# Fitting an antibody to an acidic surface on a DUF3219 protein

How should an antibody cover a surface where carboxylates lie among hydroxyl groups, prolines and an aromatic ring? Charged groups must give up water to pair, while nonpolar groups need a partner of matching shape. This site on a DUF3219 domain-containing protein from Bacillaceae poses both difficulties.

Target sequence: MPDEIVLDGESITVGSFKHEKIEGFHKISVVFPVTSEEYHRISTLLYKGTFAVFVPELDLSFRGTIQQYFTSITDLYKQGNVGEFTLSLIELKG

Starting antibody Fv: VH: EVQLVESGGVLVKPGGSLKLSCAASGFTFDDYRMSWVRQTPEKRLEWVATISRLGRHIYYTDDVKGRFTVSRDNARNNLFLQMSHLRSEDTGIYYCSRRVSLRNPGFWGRGTTLTVSS VL: DIQMTQSPTSLSVSVGETVTITCRISENAYKKLAWYQQKEGKSPQLLVYAANKLADGVPSRFSGSGSGTQYSLKINSLQSEDFGNYYCQHYKSMRLTFGGGTKVEIK

In silico complex, binder last:
């Protein structure tokens, strides 16, 4: 099971990973922790909305866009806190 | 049984070029990301580059961008490091390594020594 | 860029002593952290991966621990064959970083 995804060259360690094909298009669904120290970097990255997606363990590459994302913990501004992001990315039609 | 054997390290003058090779055996080579790591005369370990399983994604330390090129030949189980515009700071022992992961413990070759000196 | 600070830089110790080496990382490594031993004249050899898993053939007197931004390698009852250099290394991304190293010498 992959524990890393790469979005526009930025590595994210993931706690869970699912890959599926929806009407021939790649979709990945991931859950990953984010510390308060990482929050700005990760939030800035995700704001781009669309990425060159790479999954090194599967050697899987596609251009994808966020289908949904949300967090399960709201106090990421406090030192030492760990939030959890849930993210799905679906391959863009060319 | 896993083996990584580096070769090609020699004495080169500054500004010179050199290609290092790494021969892999004892494992399924194209299942692994590979890296080049160098050790300075001061014994510091420095990451040089990482190449994905099929060679489609390559990452370099900033210091070597534009001067070094990594490639792999999965049919022949070889990893390469093409170096140009060599500097004295590039002097060291160059190791080929199979990437460490949570499921696949890393493995390092014996190294090959590059000296960049007048 | 991920910064890694390994301490101490060197140790002078006797056989039988317990040694602890630490590695602090500027961001969470998510236990994607390895420890290597390098004896004089040899290449680095993997001791620990995934923060706390011993590589095959490594004596049980070695152990790794830690999480987040701080990790440790412990050598219980150091033996004469254990002196040399020790390095931590993260592998949380395609880009890697090593600690500065710790030289362990016999007093």
């Amino acid at each position: 099971m992959p524990d890393e995804i790469v979005l526009d060259g930025e590595s994210i360690t993931v706690g869970s990973f699912k890959h599926e094909k929806i009407e021939g298009f790649h979709k990945i669904s991931v859950v990953f922790p984010v510390t308060s120290e990482e929050y700005h970097r990760i939030s800035t990255l995700l704001y781009k909305g669309t990425f060159a997606v790479f999954v090194p363990e599967l050697d899987l590459s596609f251009r994808g866009t966020i289908q949904q994302y949300f967090t399960s913990i709201t106090d990421l501004y406090k030192q030492g806190n760990v939030g959890e992001f849930t993210l799905s990315l679906i391959e863009l039609k060319g | 049984e896993v083996q990584l054997v580096e070769s090609g390290g020699v004495l080169v003058k500054p500004g010179g070029s050199l290609k290092l090779s790494c021969a892999a055996s004892g494992f399924t080579f194209d299942d692994y990301r590979m890296s080049w790591v160098r050790q300075t005369p001061e014994k510091r370990l420095e990451w040089v580059a990482t190449i994905s399983r099929l060679g489609r994604h390559i990452y370099y330390t900033d210091d070597v961008k534009g001067r070094f090129t990594v490639s792999r030949d999965n049919a022949r189980n070889n990893l390469f490091l093409q170096m140009s515009h060599l500097r004295s700071e590039d002097t060291g022992i160059y190791y080929c390594s199979r990437r460490v992961s949570l499921r696949n413990p890393g493995f390092w070759g014996r190294g090959t020594t590059l000296t960049v000196s007048s | 860029d991920i910064q890694m600070t390994q301490s101490p830089t060197s140790l002078s110790v006797s056989v039988g002593e317990t040694v602890t080496i630490t590695c602090r990382i500027s961001e969470n490594a998510y236990k994607k952290l390895a420890w290597y031993q390098q004896k004089e004249g040899k290449s680095p050899q993997l001791l620990v991966y995934a923060a706390n898993k011993l590589a095959d053939g490594v004596p049980s007197r070695f152990s790794g621990s830690g999480s987040g931004t701080q990790y440790s390698l412990k050598i219980n009852s150091l033996q004469s064959e254990d002196f040399g250099n020790y390095y931590c290394q993260h592998y949380k991304s395609m880009r890697l970083t090593f600690g500065g190293g710790t030289k362990v010498e016999i007093k």

HC and LC mark the binder's heavy and light chains, each numbered sequentially rather than by an antibody scheme. All structures and outcomes here are computed, not measured. Each mutant is built on and compared with the reference, the best design so far.

## 1. LC S93T

Problem: Does LC S93T strengthen the binder's predicted hold on the target?

Solution: No, modelled binding stays roughly where it was. In CDR-L3, serine grazes target E4 and S11. Threonine, with its extra methyl group, rests against S11 to no clear advantage, so the starting design remains the reference.

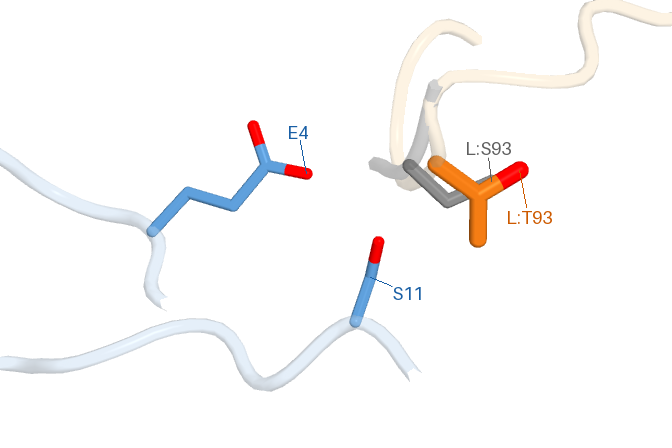
LC S93T beside target E4 and S11, with the old side chain gray, the new one orange and target residues blue. Here and below, any dashes link polar atoms that lie close in one sampled model; the description keeps to bonds found in a majority of the models.

## 2. HC R53Y and LC K92R

Problem: Are HC R53Y and LC K92R together likely to harm binding?

Solution: Yes, the predicted harm is large. HC R53 in CDR-H2 hydrogen-bonds to the backbone of target E57 and lies against D59, while LC K92 forms a salt bridge with target E38. The mutant cannot be placed reliably on the target, and neither replacement can be blamed alone.

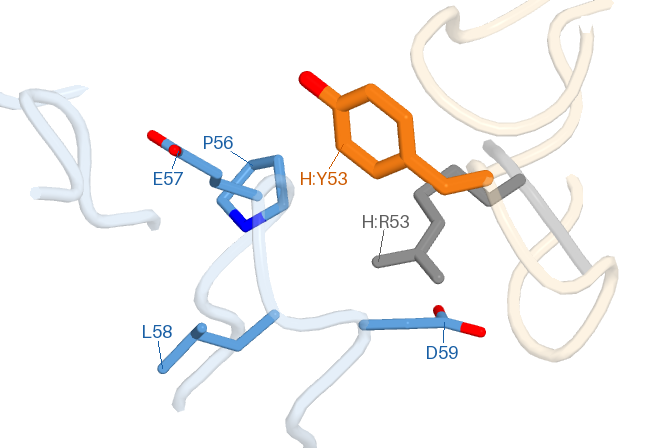
HC R53Y with target P56, E57, L58 and D59.

## 3. LC Y30A

Problem: Is there any binding benefit from LC Y30A?

Solution: None, it is a predicted liability. This CDR-L1 tyrosine covers target T13, P33 and E38, hydrogen-bonding to E38 and the P33 backbone. Alanine reaches only T13, and CDR-H2 contacts shift too. The ring and hydroxyl probably span a patch that a methyl group cannot.

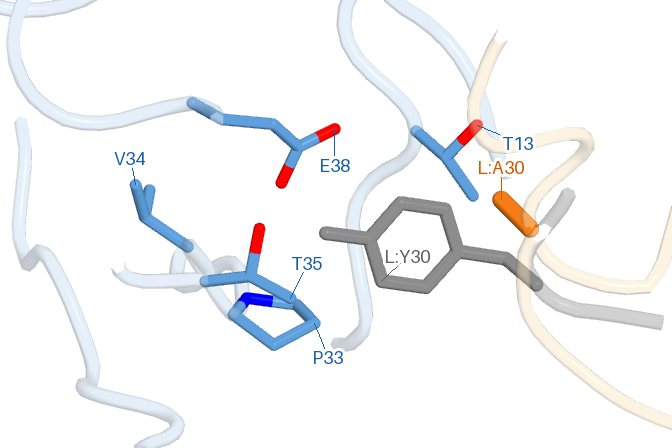
LC Y30A with target T13, P33, V34, T35 and E38.

## 4. HC L54T

Problem: Does HC L54T tighten the modelled grip?

Solution: No, predicted binding is about the same. Threonine keeps this CDR-H2 leucine's contact with target D59 and adds a hydrogen bond, which may only repay the cost of displacing water. The reference keeps leucine.

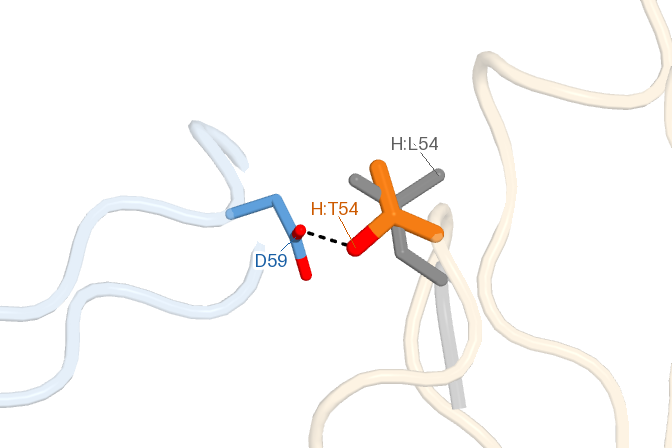
HC L54T beside target D59.

## 5. LC Y30N and LC K31N

Problem: Is pairing LC Y30N with LC K31N likely to be harmful?

Solution: Yes, binding is predicted to suffer. LC N30 touches and hydrogen-bonds to target T13 but lacks tyrosine's contacts with P33 and E38. HC R56 also loses its salt bridge to target D59. LC position 31 has no consistent contact either way. The likeness to LC Y30A points to the missing ring, though this mutant alone cannot separate the replacements.

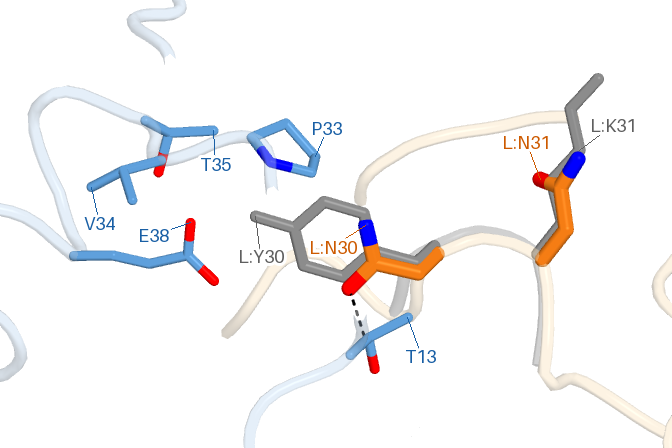
LC Y30N and LC K31N with target T13, P33 and E38.

## 6. HC H57L

Problem: Does HC H57L offer any binding benefit?

Solution: None, it is a severe predicted liability. In CDR-H2, histidine sits against target F54 and hydrogen-bonds to S61. Leucine is neither aromatic nor polar, which may be why no dependable complex emerges.

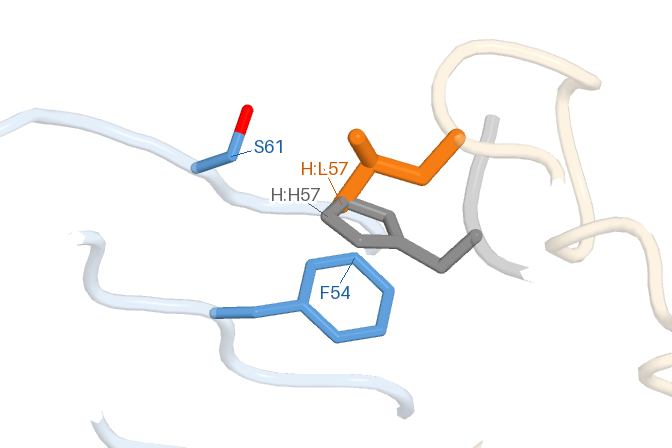
HC H57L with target F54 and S61.

## 7. LC K31N

Problem: Does LC K31N alone strengthen the binder's hold?

Solution: Yes, it strengthens predicted binding, and this mutant becomes the reference. Neither lysine nor asparagine at this CDR-L1 position touches the target steadily, so the contacts do not explain the gain. The result does implicate LC Y30N in mutant 5's loss.

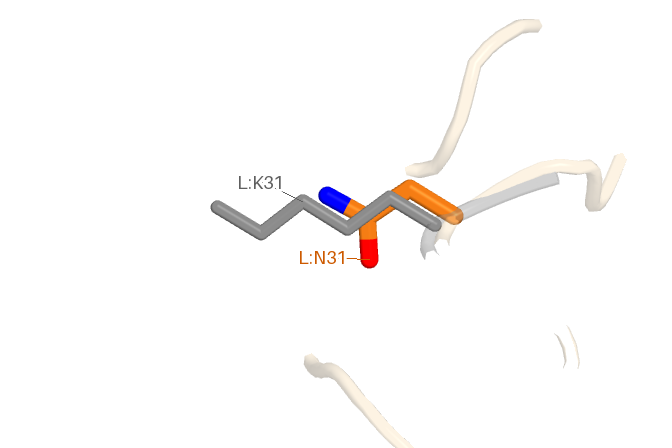
LC K31N, with no target residue near enough to be drawn.

## 8. HC R56K and LC K92T

Problem: Are HC R56K and LC K92T likely to hurt binding?

Solution: Yes, the pair is predicted to be harmful. In CDR-H2, HC R56's salt bridge with target D59 fades to a glancing contact, although HC S52 gains a hydrogen bond there. LC K92 only brushes target E4, S11, T13 and E38 in this reference, and threonine brushes just E4 and S11. Poorer charge pairing at either position could be responsible.

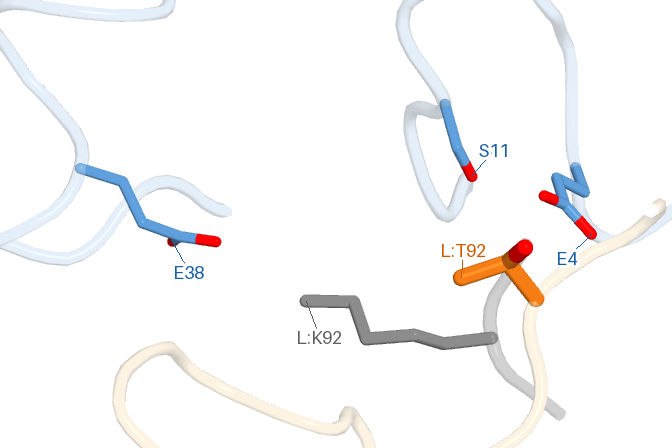
LC K92T with target E4, S11 and E38.

## 9. HC H57M

Problem: Is anything gained from HC H57M?

Solution: Nothing, the computed loss is large. The reference's histidine leans on target F54, whereas the methionine mutant has no trustworthy placement. A flexible chain seems no better a substitute for the flat ring than leucine is.

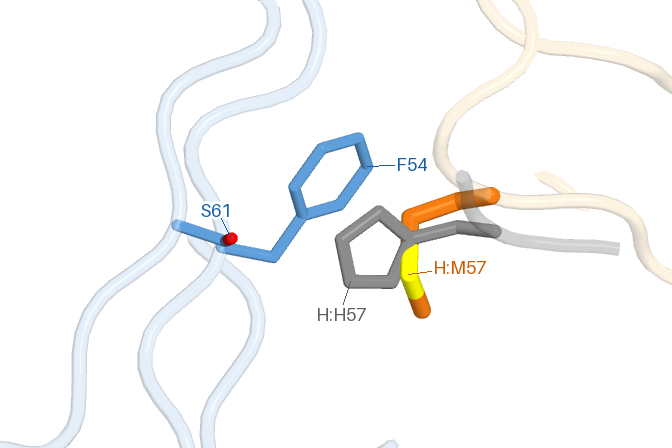
HC H57M with target F54 and S61.

## 10. LC E27G

Problem: Does LC E27G make the binder hold on more firmly?

Solution: No, predicted binding gets weaker. This CDR-L1 glutamate only skims target R41, and glycine makes no lasting contact. However, LC Y30 also loses its packing against target P33 and E38, suggesting that glycine loosens the loop that presents the tyrosine.

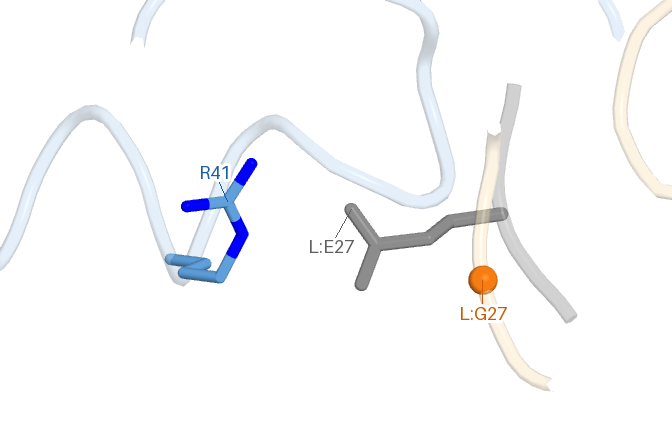
LC E27G beside target R41.

## 11. LC S93G

Problem: Is LC S93G likely to damage binding?

Solution: Yes, harm is predicted. Glycine gains a backbone hydrogen bond to target E4, but amid other shifts LC Y30 stops packing against target E38 and HC R56 loses its salt bridge to target D59. Since threonine is tolerated, a small side chain here may help steady CDR-L3.

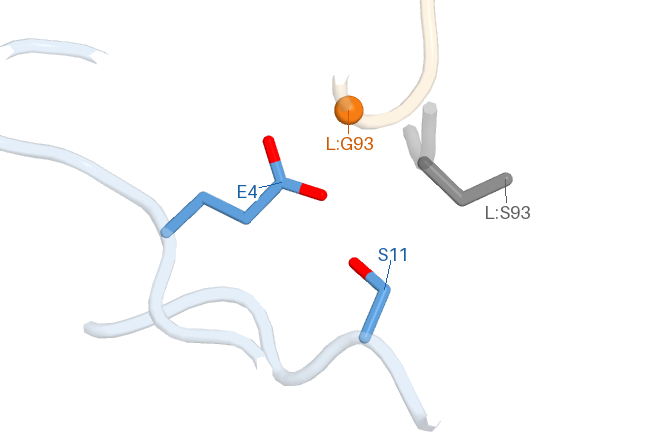
LC S93G with target E4 and S11.

## 12. LC K92L

Problem: Is there any binding benefit from LC K92L?

Solution: None, it is a major predicted liability. Leucine settles against target S11, giving up lysine's faint contacts with E4, T13 and E38. LC K32 loses its hydrogen bond to the target D3 backbone, and contacts around target D59 rearrange. Even a loosely held lysine may matter among these carboxylates.

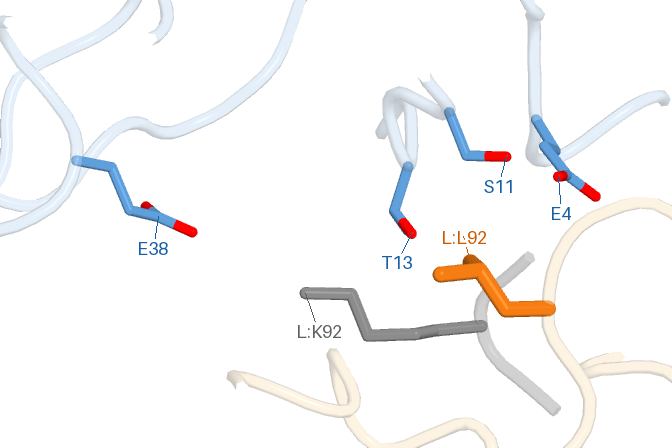
LC K92L with target E4, S11, T13 and E38.

## 13. HC H57W

Problem: Does HC H57W strengthen the hold on the target?

Solution: No, predicted binding gets far weaker. Histidine's contact with target F54 gives way to a complex of uncertain geometry. Aromatic character alone is apparently insufficient. With leucine and methionine also failing, this position probably needs histidine's combination of compactness, flatness and polarity.

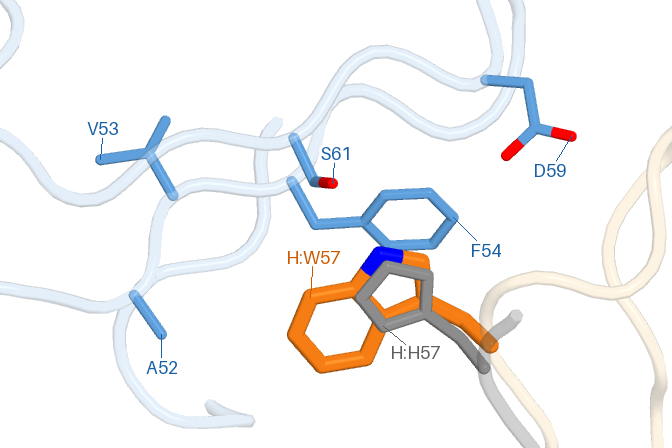
HC H57W with target A52, V53, F54, D59 and S61.

## 14. HC R33I

Problem: Is HC R33I likely to be harmful to binding?

Solution: No, it is predicted to be beneficial, and it joins LC K31N in the reference. In CDR-H1, arginine forms a salt bridge with target E4 and touches P56. Isoleucine keeps only the P56 contact. A nonpolar branch may suit the proline ring better, and the bridge may be dispensable because HC R99 also pairs with E4.

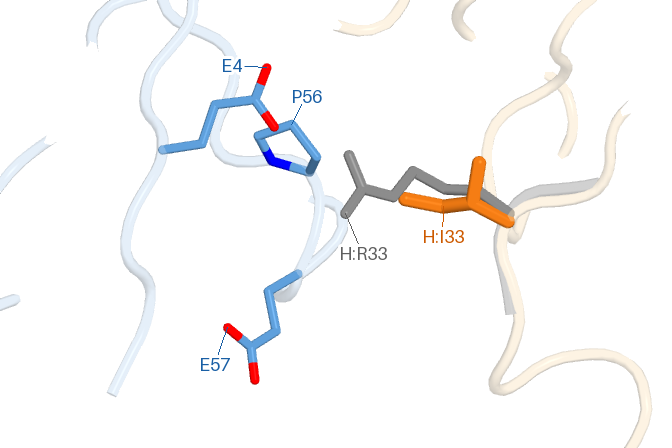
HC R33I with target E4, P56 and E57.

## 15. HC R99M

Problem: Does HC R99M bring any binding benefit?

Solution: None, the predicted penalty is large. The CDR-H3 arginine's salt bridge with target E4 disappears, and methionine finds no stable contact. New contacts elsewhere with target D3, S11 and D59 do not compensate. With HC R33 already gone, the replacement probably deprives E4 of its remaining charge partner.

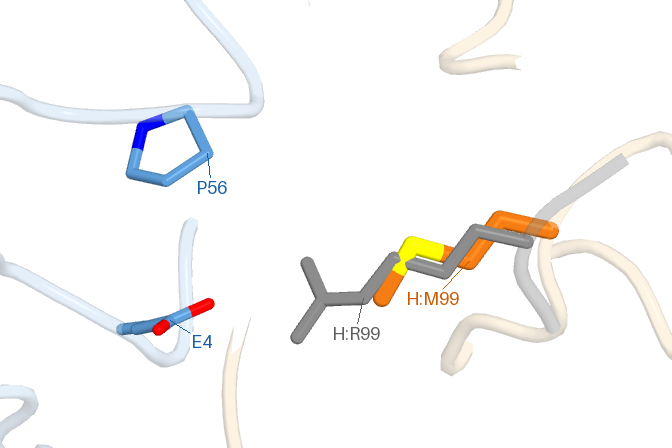
HC R99M with target E4 and P56.

## 16. HC R56G and LC N28F

Problem: Do HC R56G and LC N28F together strengthen the binder's grip?

Solution: Yes, they strengthen predicted binding, and both enter the reference. HC R56 by now only grazes target D59, so glycine sacrifices little contact. In CDR-L1, phenylalanine packs against target T35, which asparagine scarcely reaches. That added packing is a plausible cause, but neither replacement is tested alone.

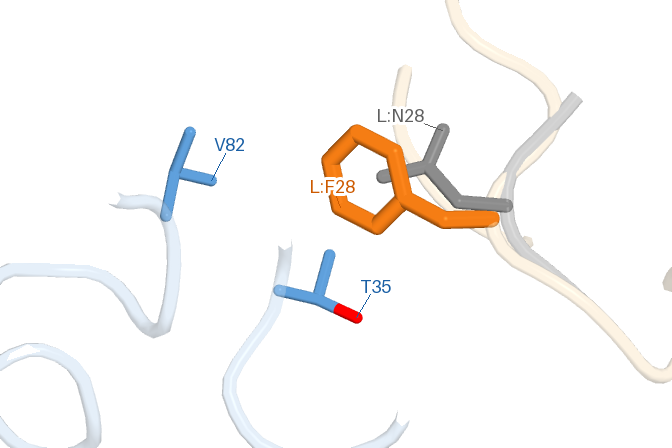
LC N28F with target T35 and V82.

## What this target wants from a binder

The best design overall carries HC R33I, HC R56G, LC N28F and LC K31N. It is predicted to bind far better than the starting design, and its interface is modelled with confidence.

Final sequence: VH: EVQLVESGGVLVKPGGSLKLSCAASGFTFDDYIMSWVRQTPEKRLEWVATISRLGGHIYYTDDVKGRFTVSRDNARNNLFLQMSHLRSEDTGIYYCSRRVSLRNPGFWGRGTTLTVSS VL: DIQMTQSPTSLSVSVGETVTITCRISEFAYNKLAWYQQKEGKSPQLLVYAANKLADGVPSRFSGSGSGTQYSLKINSLQSEDFGNYYCQHYKSMRLTFGGGTKVEIK

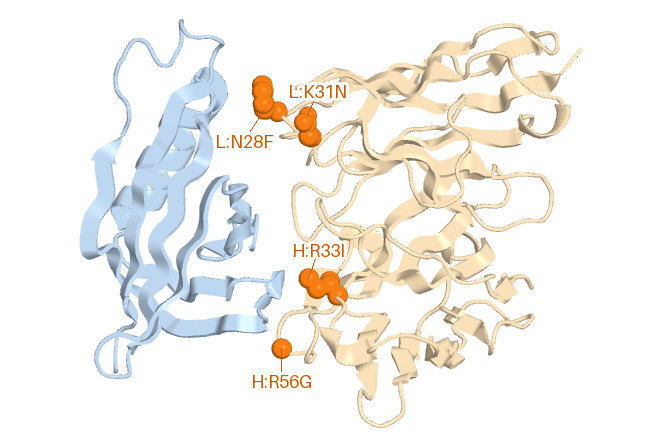
The whole final complex, with the target pale blue, the binder pale orange and side chains that differ from the start as orange spheres.

The predictions favor positive charge at particular places. HC R99 pairs with target E4 and LC K92 with target E38, and a nonpolar replacement at either is very costly. The final model also pairs LC K32 with target D3 and HC R103 with target E57, though neither position is varied, while HC R53 hydrogen-bonds to the E57 backbone. Not every arginine is needed, since the best design does without those at HC 33 and HC 56.

Between the charges, the predictions favor well-fitted shapes: histidine at HC 57 against target F54 and S61, tyrosine at LC 30 across target T13, P33 and E38, and isoleucine at HC 33 on target P56. Phenylalanine at LC 28 is supported only alongside glycine at HC 56, and asparagine at LC 31 helps for reasons the contacts do not reveal.

They argue against shrinking LC Y30, exchanging HC H57 for a greasier or bulkier residue, and placing glycine at LC 27 or LC 93, where side chains with little direct contact may keep their neighbors in position.